# Mutating a nanobody against the exodeoxyribonuclease 7 small subunit

The target is the exodeoxyribonuclease 7 small subunit from Alphaproteobacteria.

Target sequence: MTKKNDKLEIPSDIQKLSFEEGLLELEKIITQLEDGRVTLDESIDIYTRGSQLRVHCESKLKSAKEKIEKIIPLEDGSIESESVEID

Starting nanobody: QVQLQESGGGLVQAGGSLRLSCAASGNTSGILIEGWYRQAPGKEREFVASISKPGYIYYADSVKGRFTISRDNAKNTVYLQMNSLKPEDTAVYYCAVLSRRSGGFFDFGIYWGQGTQVTVSS

Here is the predicted structure of the unmutated complex.
Amino acid sequence: MTKKNDKLEIPSDIQKLSFEEGLLELEKIITQLEDGRVTLDESIDIYTRGSQLRVHCESKLKSAKEKIEKIIPLEDGSIESESVEID
Amino acid sequence: QVQLQESGGGLVQAGGSLRLSCAASGNTSGILIEGWYRQAPGKEREFVASISKPGYIYYADSVKGRFTISRDNAKNTVYLQMNSLKPEDTAVYYCAVLSRRSGGFFDFGIYWGQGTQVTVSS
Repeated sequence: MTKKNDKLEIPSDIQKLSFEEGLLELEKIITQLEDGRVTLDESIDIYTRGSQLRVHCESKLKSAKEKIEKIIPLEDGSIESESVEID
Repeated sequence: QVQLQESGGGLVQAGGSLRLSCAASGNTSGILIEGWYRQAPGKEREFVASISKPGYIYYADSVKGRFTISRDNAKNTVYLQMNSLKPEDTAVYYCAVLSRRSGGFFDFGIYWGQGTQVTVSS
């Protein structure tokens, strides 16, 4: 599943997130860590979740890029609605 | 990259005091939260205390009122003053930090020291 970060198994609640939903949660996590209003113990858990979200978002972006690249080279005039949605 | 070096551990009688130090070196400008953990033989590592860059301080319930965490920013050093020590405080004490690095949108790291032994005899 996560070949790049074997120690970071992606929880099912994160796997369900869209790219945009994952990015929004990542922004909240960054703010939490920089505010410093958490214990170090809490921040380690928050850091772990942030790392999982980053991997998830990178995976979503990679999948979207692969779909666009397959459609664009064809030049047959047909447009998959999926490729337009990724923009 | 942050390197942490603990010092100040040792053997002390119950009721006594010790002051632990954790000197940070390397790329310390990104440090956001610093703190202490401890691990007794046969037990899981447990949180002791932390201090964040803005100055928020937290303690585990088991040490409140006896331990005080502080920071000297000029020396990049965090201290743990341990008073009224009990045999139950015997453990290896680890310094740890959460630091932001400059490698992109989400680039944080957790760094640990090698630990210093504290032994409290009755």

Residues are numbered sequentially along each chain, without an antibody numbering scheme. All structures here are computed, so every binding outcome is a prediction rather than a measurement.

The starting design sits across two helical stretches of the target and the loop between them. Its CDR3 lays Leu98, Phe105, Phe106, Phe108 and Ile110 on a largely hydrophobic surface that includes target Leu26, Ile30, Leu33, Ile44 and Tyr47, while binder Arg100 forms a salt bridge with target Glu34. CDR2 follows the target backbone from Gly36 to Leu40, CDR1 touches target Leu33, Glu34 and Leu40, and framework Tyr37 hydrogen-bonds to target Asp41.

Each trial is compared with the parent sequence, meaning the best design so far.

## Trial 1: G35L/Y58F

Q: What happens when CDR1 Gly35 becomes leucine and CDR2 Tyr58 becomes phenylalanine?

A: Computed binding drops sharply, and the nanobody cannot be placed reliably. Gly35 grazes target Leu40, so leucine may not fit. Phenylalanine also lacks the hydroxyl that probably makes Tyr58's hydrogen bond to the target's Arg37 backbone. Neither mutation is kept.

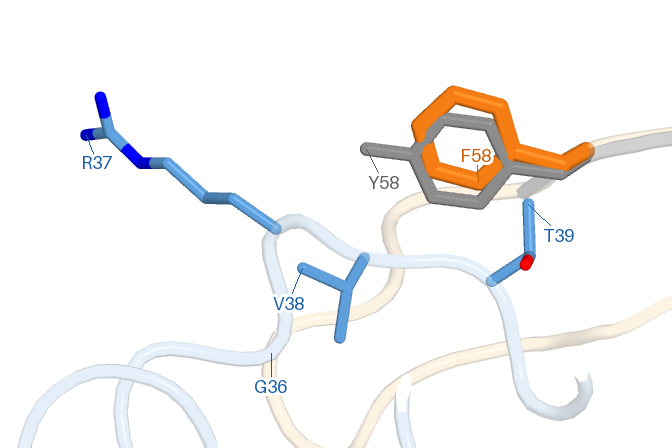
Y58F overlaid on the parent's pose by target Gly36 to Thr39, with the old side chain gray, the new one orange and target residues blue. These views use one predicted model apiece and draw its polar contacts as dashes; a bond that most other predictions lack is treated as absent in the text.

## Trial 2: G35M/L98N

Q: How does methionine at Gly35 fare alongside asparagine at CDR3 Leu98?

A: The calculation strongly disfavors the pair and gives no dependable complex. Leu98 rests against target Leu33 and Tyr47, where a polar amide is probably costly to bury. Methionine may also crowd target Leu40.

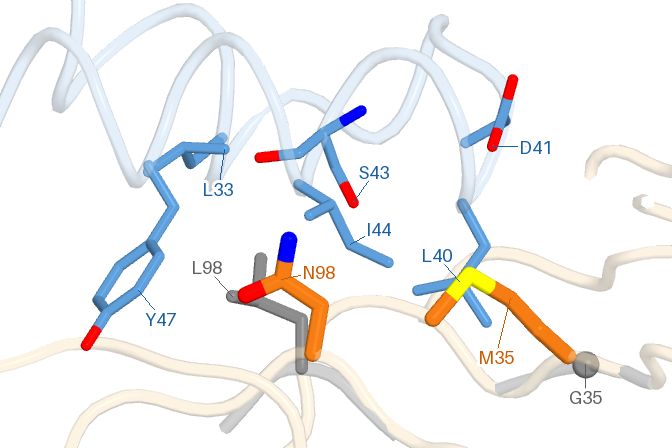
L98N and G35M overlaid on the parent's pose, near target Leu33, Leu40 and Tyr47.

## Trial 3: F105L/F106L

Q: What if two neighboring CDR3 phenylalanines both become leucine?

A: Predicted affinity is much lower, and the pose is uncertain. Phe105 covers target Leu26, Glu27 and Ile30, while Phe106 spans both helices, from target Leu26 and Ile29 to Tyr47 and Arg54. Leucine stays hydrophobic but may lack the reach and flat surface of these rings.

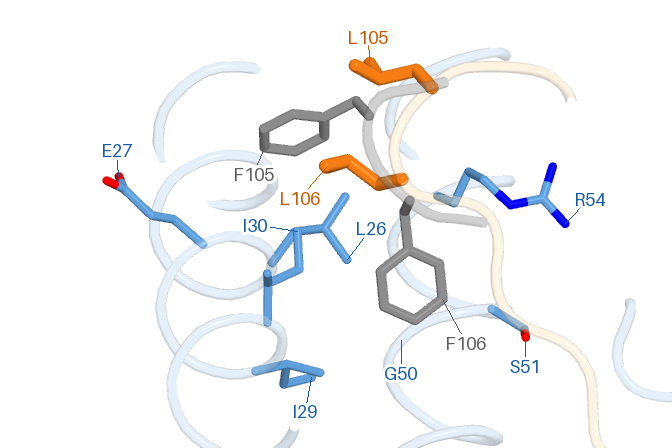
F105L and F106L with target residues including Leu26, Ile30 and Arg54.

## Trial 4: P54M/F108N

Q: CDR2 Pro54 becomes methionine and CDR3 Phe108 becomes asparagine. What follows?

A: This is a far poorer predicted binder, with no trustworthy placement. Phe108 lies against target Ile30, Leu33 and Tyr47, a patch that small, polar asparagine would cover badly. Pro54 only brushes target Asp35, although its rigidity may help shape CDR2.

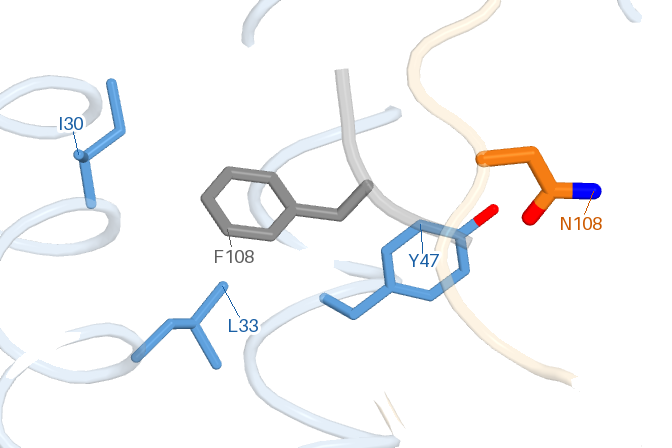
F108N overlaid on the parent's pose, beside target Ile30, Leu33 and Tyr47.

## Trial 5: L32T/Y56D

Q: What is the effect of threonine at CDR1 Leu32 with aspartate at CDR2 Tyr56?

A: The modelled interaction gets much weaker, and its geometry is unresolved. Aspartate might seem a natural partner for target Arg37, but Tyr56 both leans on that residue and hydrogen-bonds to it, which a short carboxylate may not manage. Threonine could also give up Leu32's contact with target Leu33 and Glu34.

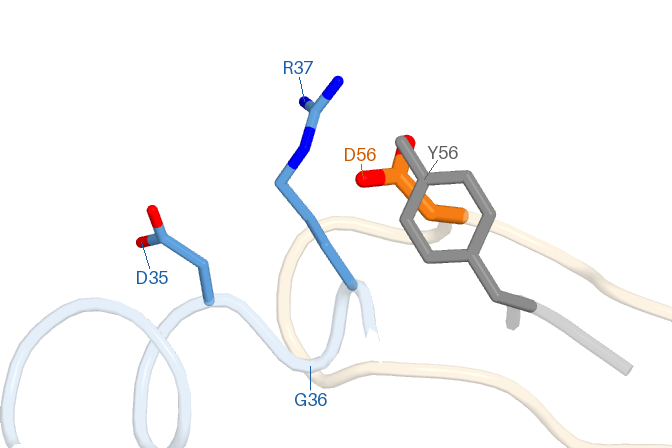
Y56D beside target Asp35, Gly36 and Arg37.

## Trial 6: F108Y/I110A

Q: Within CDR3, what happens when Phe108 becomes tyrosine and Ile110 becomes alanine?

A: Computed binding goes up. Tyr108 leaves target Ile30, but stays against Leu33 and Tyr47 and adds a hydrogen bond to Glu34. Ala110 retains little of isoleucine's contact with target Ile44 and Tyr47, and binder Arg100 loses its close packing with Glu34. The new hydrogen bond plausibly outweighs these losses, though the mutations are not separated here. Both enter the parent sequence.

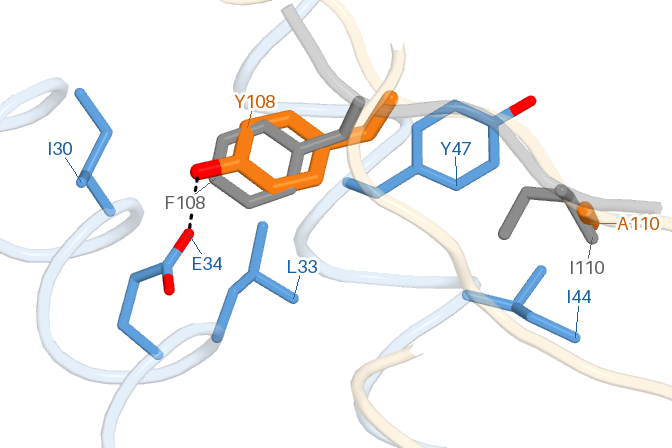
F108Y and I110A with target Ile30, Leu33, Glu34, Ile44 and Tyr47.

## Trial 7: S50Y/L98Y

Q: How do tyrosines fare in place of CDR2 Ser50 and CDR3 Leu98?

A: Predicted affinity falls steeply, and no reliable pose emerges. Ser50 sits close enough to hydrogen-bond to the target's Leu40 backbone, and Leu98 already meets target Leu33 and Tyr47. A large ring at either site could push the surfaces apart.

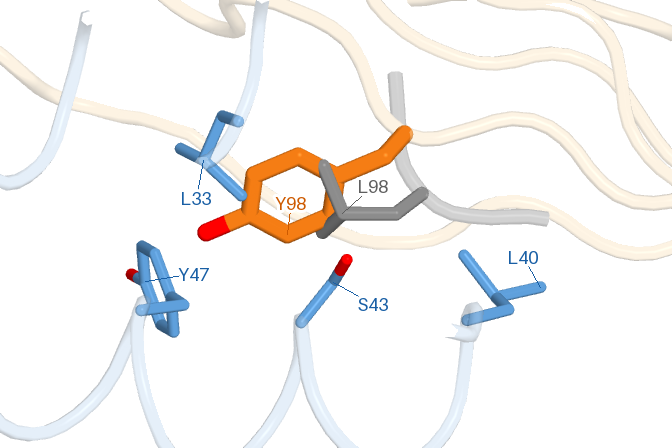
L98Y among target Leu33, Leu40, Ser43 and Tyr47.

## Trial 8: S52A/Y108F

Q: What if CDR2 Ser52 becomes alanine and Tyr108 returns to phenylalanine?

A: The variant is a poorer predicted binder. Ala52 still touches target Gly36 but loses the hydrogen bond to its backbone. Phe108 regains target Ile30 but loses the bond to Glu34. Either missing hydroxyl could explain the decline, and the parent sequence keeps both.

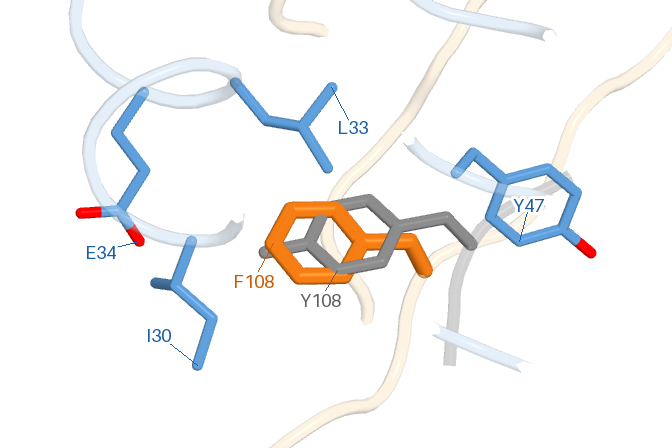
Y108F with target Ile30, Leu33, Glu34 and Tyr47.

## Trial 9: G35K/F105W

Q: Binder Gly35 becomes lysine and Phe105 becomes tryptophan. How does the design respond?

A: It is heavily disfavored by the calculation, which leaves its placement in doubt. Lysine would bring bulk and charge close to hydrophobic target Leu40. In this parent, Phe105 contacts target Leu23, Leu26 and Arg54, where a larger ring may fit differently.

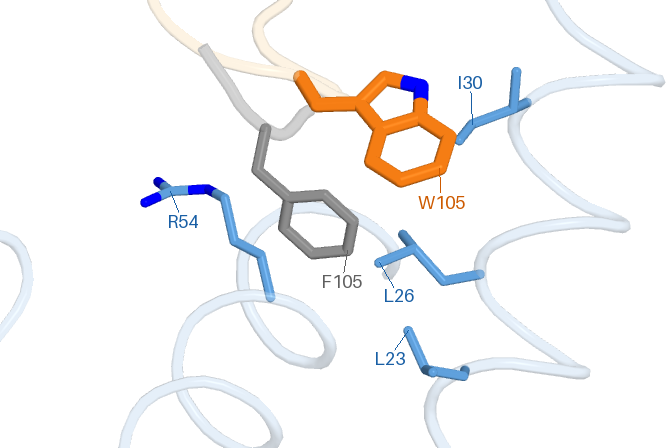
F105W overlaid on the parent's pose, near target Leu23, Leu26, Ile30 and Arg54.

## Trial 10: Y108F/G109Q

Q: What does phenylalanine at Tyr108 do together with glutamine at its CDR3 neighbor Gly109?

A: Computed binding goes down. Gln109, like glycine, only skims target Tyr47. Phe108 again exchanges the hydrogen bond with target Glu34 for contact with Ile30, which seems the likelier cause.

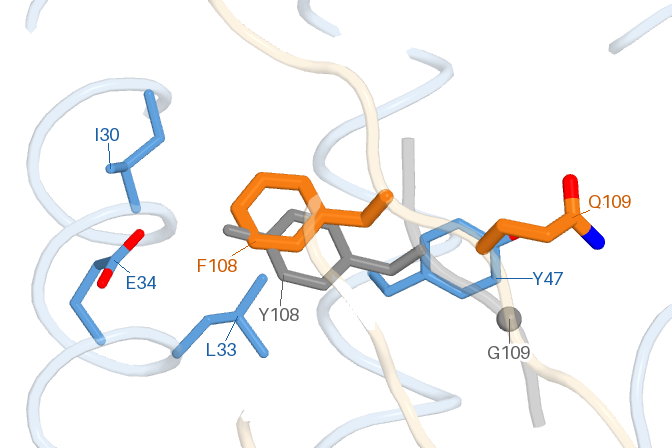
Y108F and G109Q beside target Ile30, Leu33, Glu34 and Tyr47.

## Trial 11: S52R/F105M

Q: What comes of arginine at binder Ser52 and methionine at Phe105?

A: The modelled interaction weakens greatly, with no credible arrangement of the chains. Ser52 tucks against the target's Gly36 backbone, where arginine is probably too long. Flexible methionine may also cover target Leu23 and Leu26 less well than a ring.

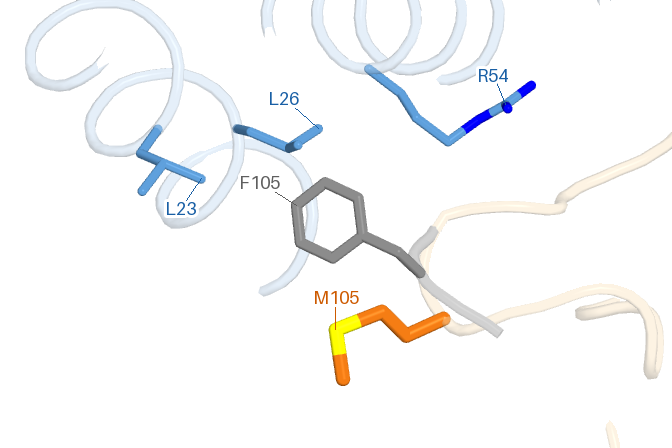
F105M overlaid on the parent's pose, by target Leu23, Leu26 and Arg54.

## Trial 12: L32I/Y108F

Q: How does isoleucine at CDR1 Leu32 combine with phenylalanine at Tyr108?

A: Predicted affinity is lower. Both new side chains touch target Leu33, but neither engages Glu34, and a new contact between binder Leu98 and target Ser43 does not compensate. Y108F has now accompanied a decline with three different partners, suggesting that the hydroxyl matters.

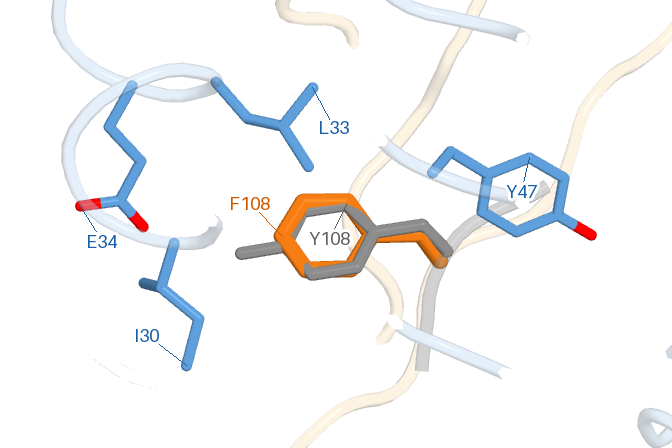
Y108F shown against target Ile30, Leu33, Glu34 and Tyr47.

## Trial 13: L32H/L98W

Q: What happens with histidine at binder Leu32 and tryptophan at Leu98?

A: The result is a much poorer predicted binder. His32 hydrogen-bonds to target Glu34, and Trp98 reaches target Leu40, Ser43, Ile44 and Tyr47, but both abandon Leu33. Binder Ser50 loses its hold on target Leu40, and framework Phe47 leaves target Asp41. The bulky indole may be making its contacts by displacing more useful ones.

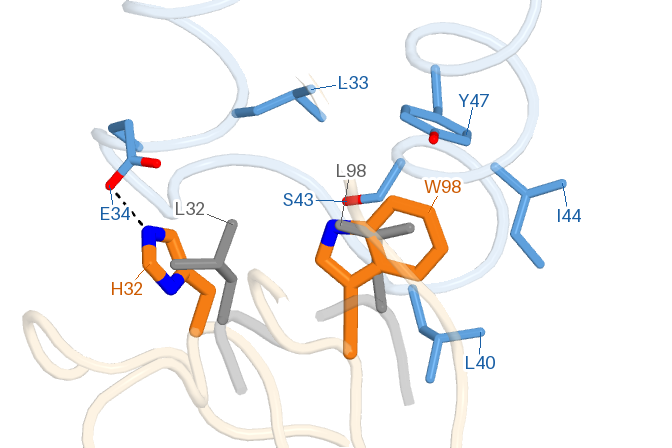
L98W and L32H with target residues including Leu33, Glu34, Leu40 and Tyr47.

## Trial 14: S52P/L98G

Q: What if binder Ser52 becomes proline and Leu98 becomes glycine?

A: Computed binding falls a long way, and the complex is poorly defined. Proline cannot donate a hydrogen bond to target Gly36 and may distort CDR2. Glycine would leave a gap beside target Leu33 and Tyr47.

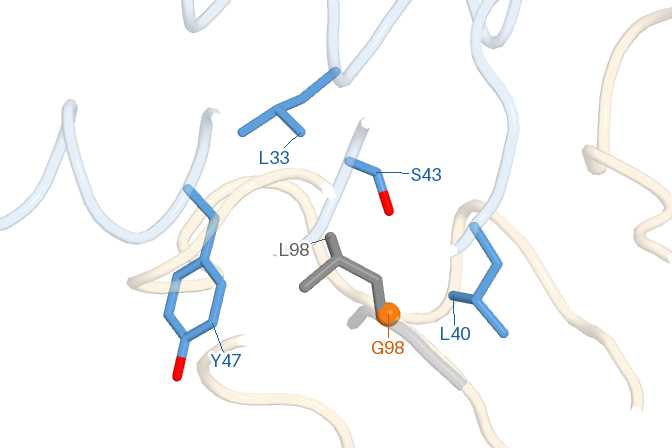
L98G overlaid on the parent's pose, among target Leu33, Leu40, Ser43 and Tyr47.

## Trial 15: S52T/Y58Q

Q: Within CDR2, how do threonine at Ser52 and glutamine at Tyr58 fare?

A: They are strongly disfavored by the calculation, and no convincing pose is found. Threonine keeps a hydroxyl for target Gly36, whereas glutamine removes the ring that lies along target Arg37, Val38 and Thr39. That makes Y58Q the more plausible cause.

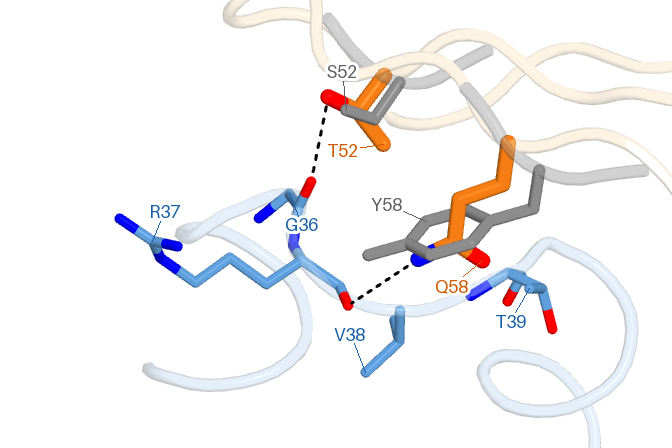
Y58Q and S52T along target Gly36, Arg37, Val38 and Thr39.

## Trial 16: I33H/G109N

Q: CDR1 Ile33 becomes histidine and CDR3 Gly109 becomes asparagine. What follows?

A: The modelled interaction gets stronger. His33 keeps isoleucine's contact with target Leu40, adds Gly36 and Ser43, and hydrogen-bonds to the target's Leu33 backbone. Asn109 hydrogen-bonds to target Tyr47, which glycine scarcely reaches. Binder Pro54 and Trp112 settle against target Gly36 and Ile44 respectively, while binder Leu32 leaves target Leu33.

Both mutations seem to supply partners for polar groups bordering the hydrophobic surface, and their contributions cannot be separated. Both join the parent sequence.

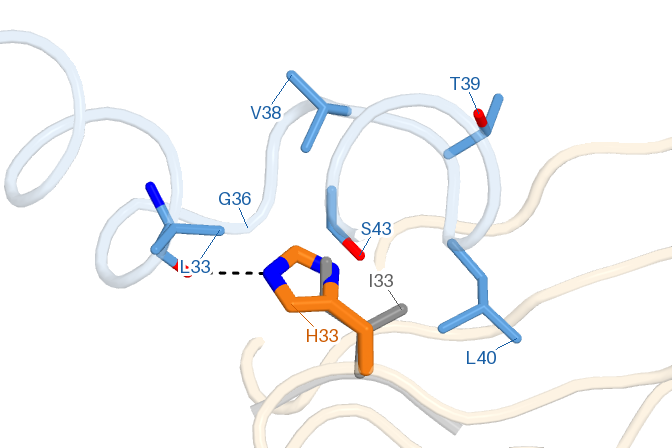
I33H with target residues including Leu33, Gly36, Leu40 and Ser43.

## Trial 17: F105Y/Y108S

Q: What is the effect of tyrosine at CDR3 Phe105 with serine at Tyr108?

A: Predicted affinity is far lower. Ser108 gives up the ring's packing against target Leu33 and Tyr47 and its bond to Glu34, making only a backbone hydrogen bond to Tyr47. Tyr105 now bonds to target Glu34 but leaves Leu23 and Leu26, and binder His33 loses its bond to the target backbone. Reaching Glu34 apparently cannot make up for this rearrangement.

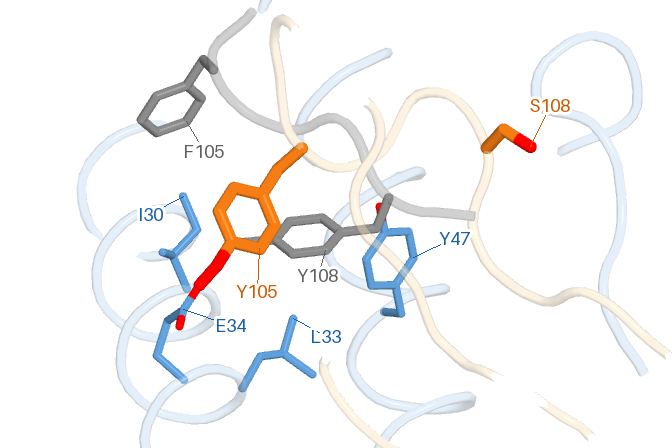
F105Y and Y108S, with the parent overlaid on the new pose, by target Ile30, Leu33, Glu34 and Tyr47.

## Trial 18: V97A/Y108N

Q: What if CDR3 Val97 becomes alanine and Tyr108 becomes asparagine?

A: Computed binding goes down sharply, leaving no dependable pose. Asparagine can hydrogen-bond, but is probably too short to cover target Leu33 and Tyr47 while reaching Glu34. Val97 has only marginal contact with target Leu40, though it may support the nanobody's fold.

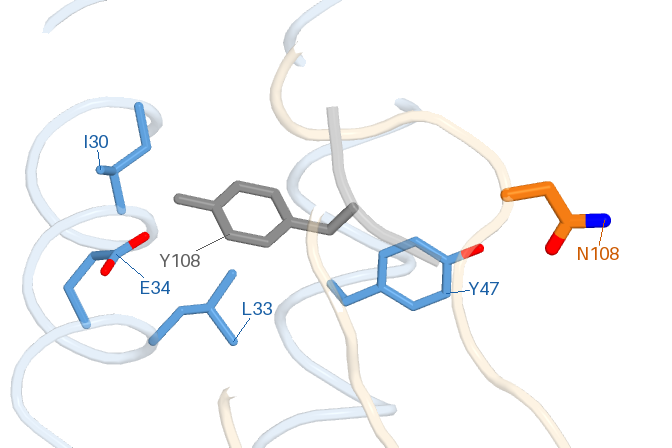
Y108N overlaid on the parent's pose, near target Ile30, Leu33, Glu34 and Tyr47.

## Trial 19: S52T/P54A

Q: How does the design respond to threonine at Ser52 and alanine at Pro54 in CDR2?

A: It is a poorer predicted binder. Thr52 preserves the hydrogen bond to target Gly36, but Ala54 and binder His33 lose their packing there, and binder Ala110 leaves target Ile44. New contacts from binder Tyr94 to target Met1 and binder Tyr108 to target Glu34 do not compensate. Losing proline may loosen the loop, or threonine's methyl may shift it. The parent sequence stands.

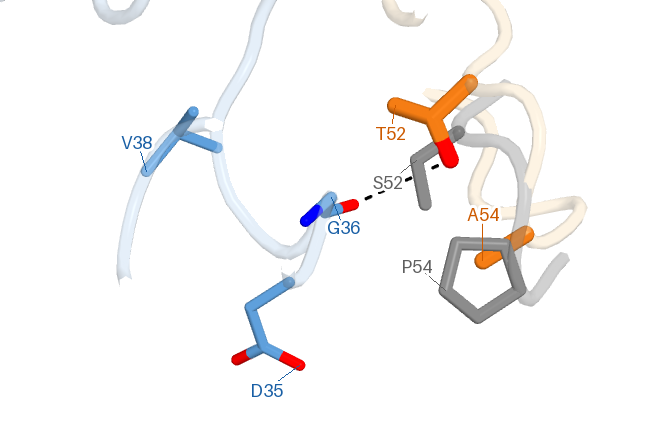
S52T and P54A beside target Asp35, Gly36 and Val38.

## The final design: I33H/F108Y/G109N/I110A

The best design carries the mutations of trials 6 and 16. It is a far better predicted binder than the start, with a moderately confident modelled interface.

Final sequence: QVQLQESGGGLVQAGGSLRLSCAASGNTSGILHEGWYRQAPGKEREFVASISKPGYIYYADSVKGRFTISRDNAKNTVYLQMNSLKPEDTAVYYCAVLSRRSGGFFDYNAYWGQGTQVTVSS

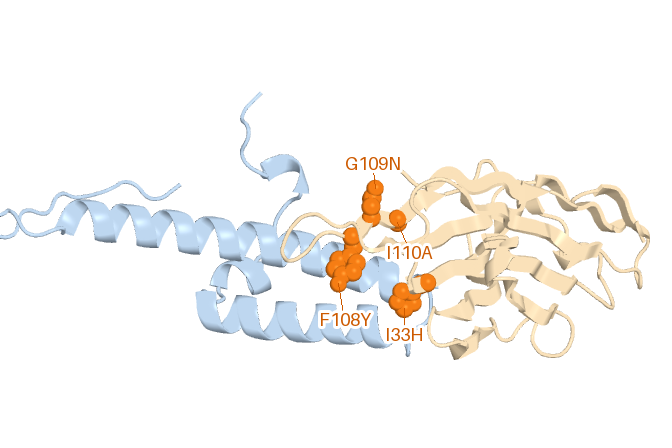
The whole final complex, with the target pale blue, the binder pale orange and the side chains changed from the start as orange spheres.

## What this target wants from a binder

The predictions favor aromatic coverage of the target's hydrophobic helices by binder Phe105, Phe106 and Tyr108, with a medium-sized nonpolar leucine at position 98. They also favor hydrogen bonds around that surface, from binder Tyr108 to target Glu34, binder His33 to the target's Leu33 backbone, and binder Asn109 to target Tyr47. Alanine appears sufficient at binder position 110.

Along the target's loop, the favored binder keeps small hydrogen-bonding serines at 50 and 52, proline at 54, and tyrosines at 56 and 58 against target Arg37. In CDR1 it retains Leu32 and Gly35.

The calculations argue against bulk at binder positions 35, 50 and 52, against aromatic, polar or absent side chains at 98, and against removing the ring or hydroxyl at 108. Because every trial pairs two mutations, these single-position preferences remain inferences.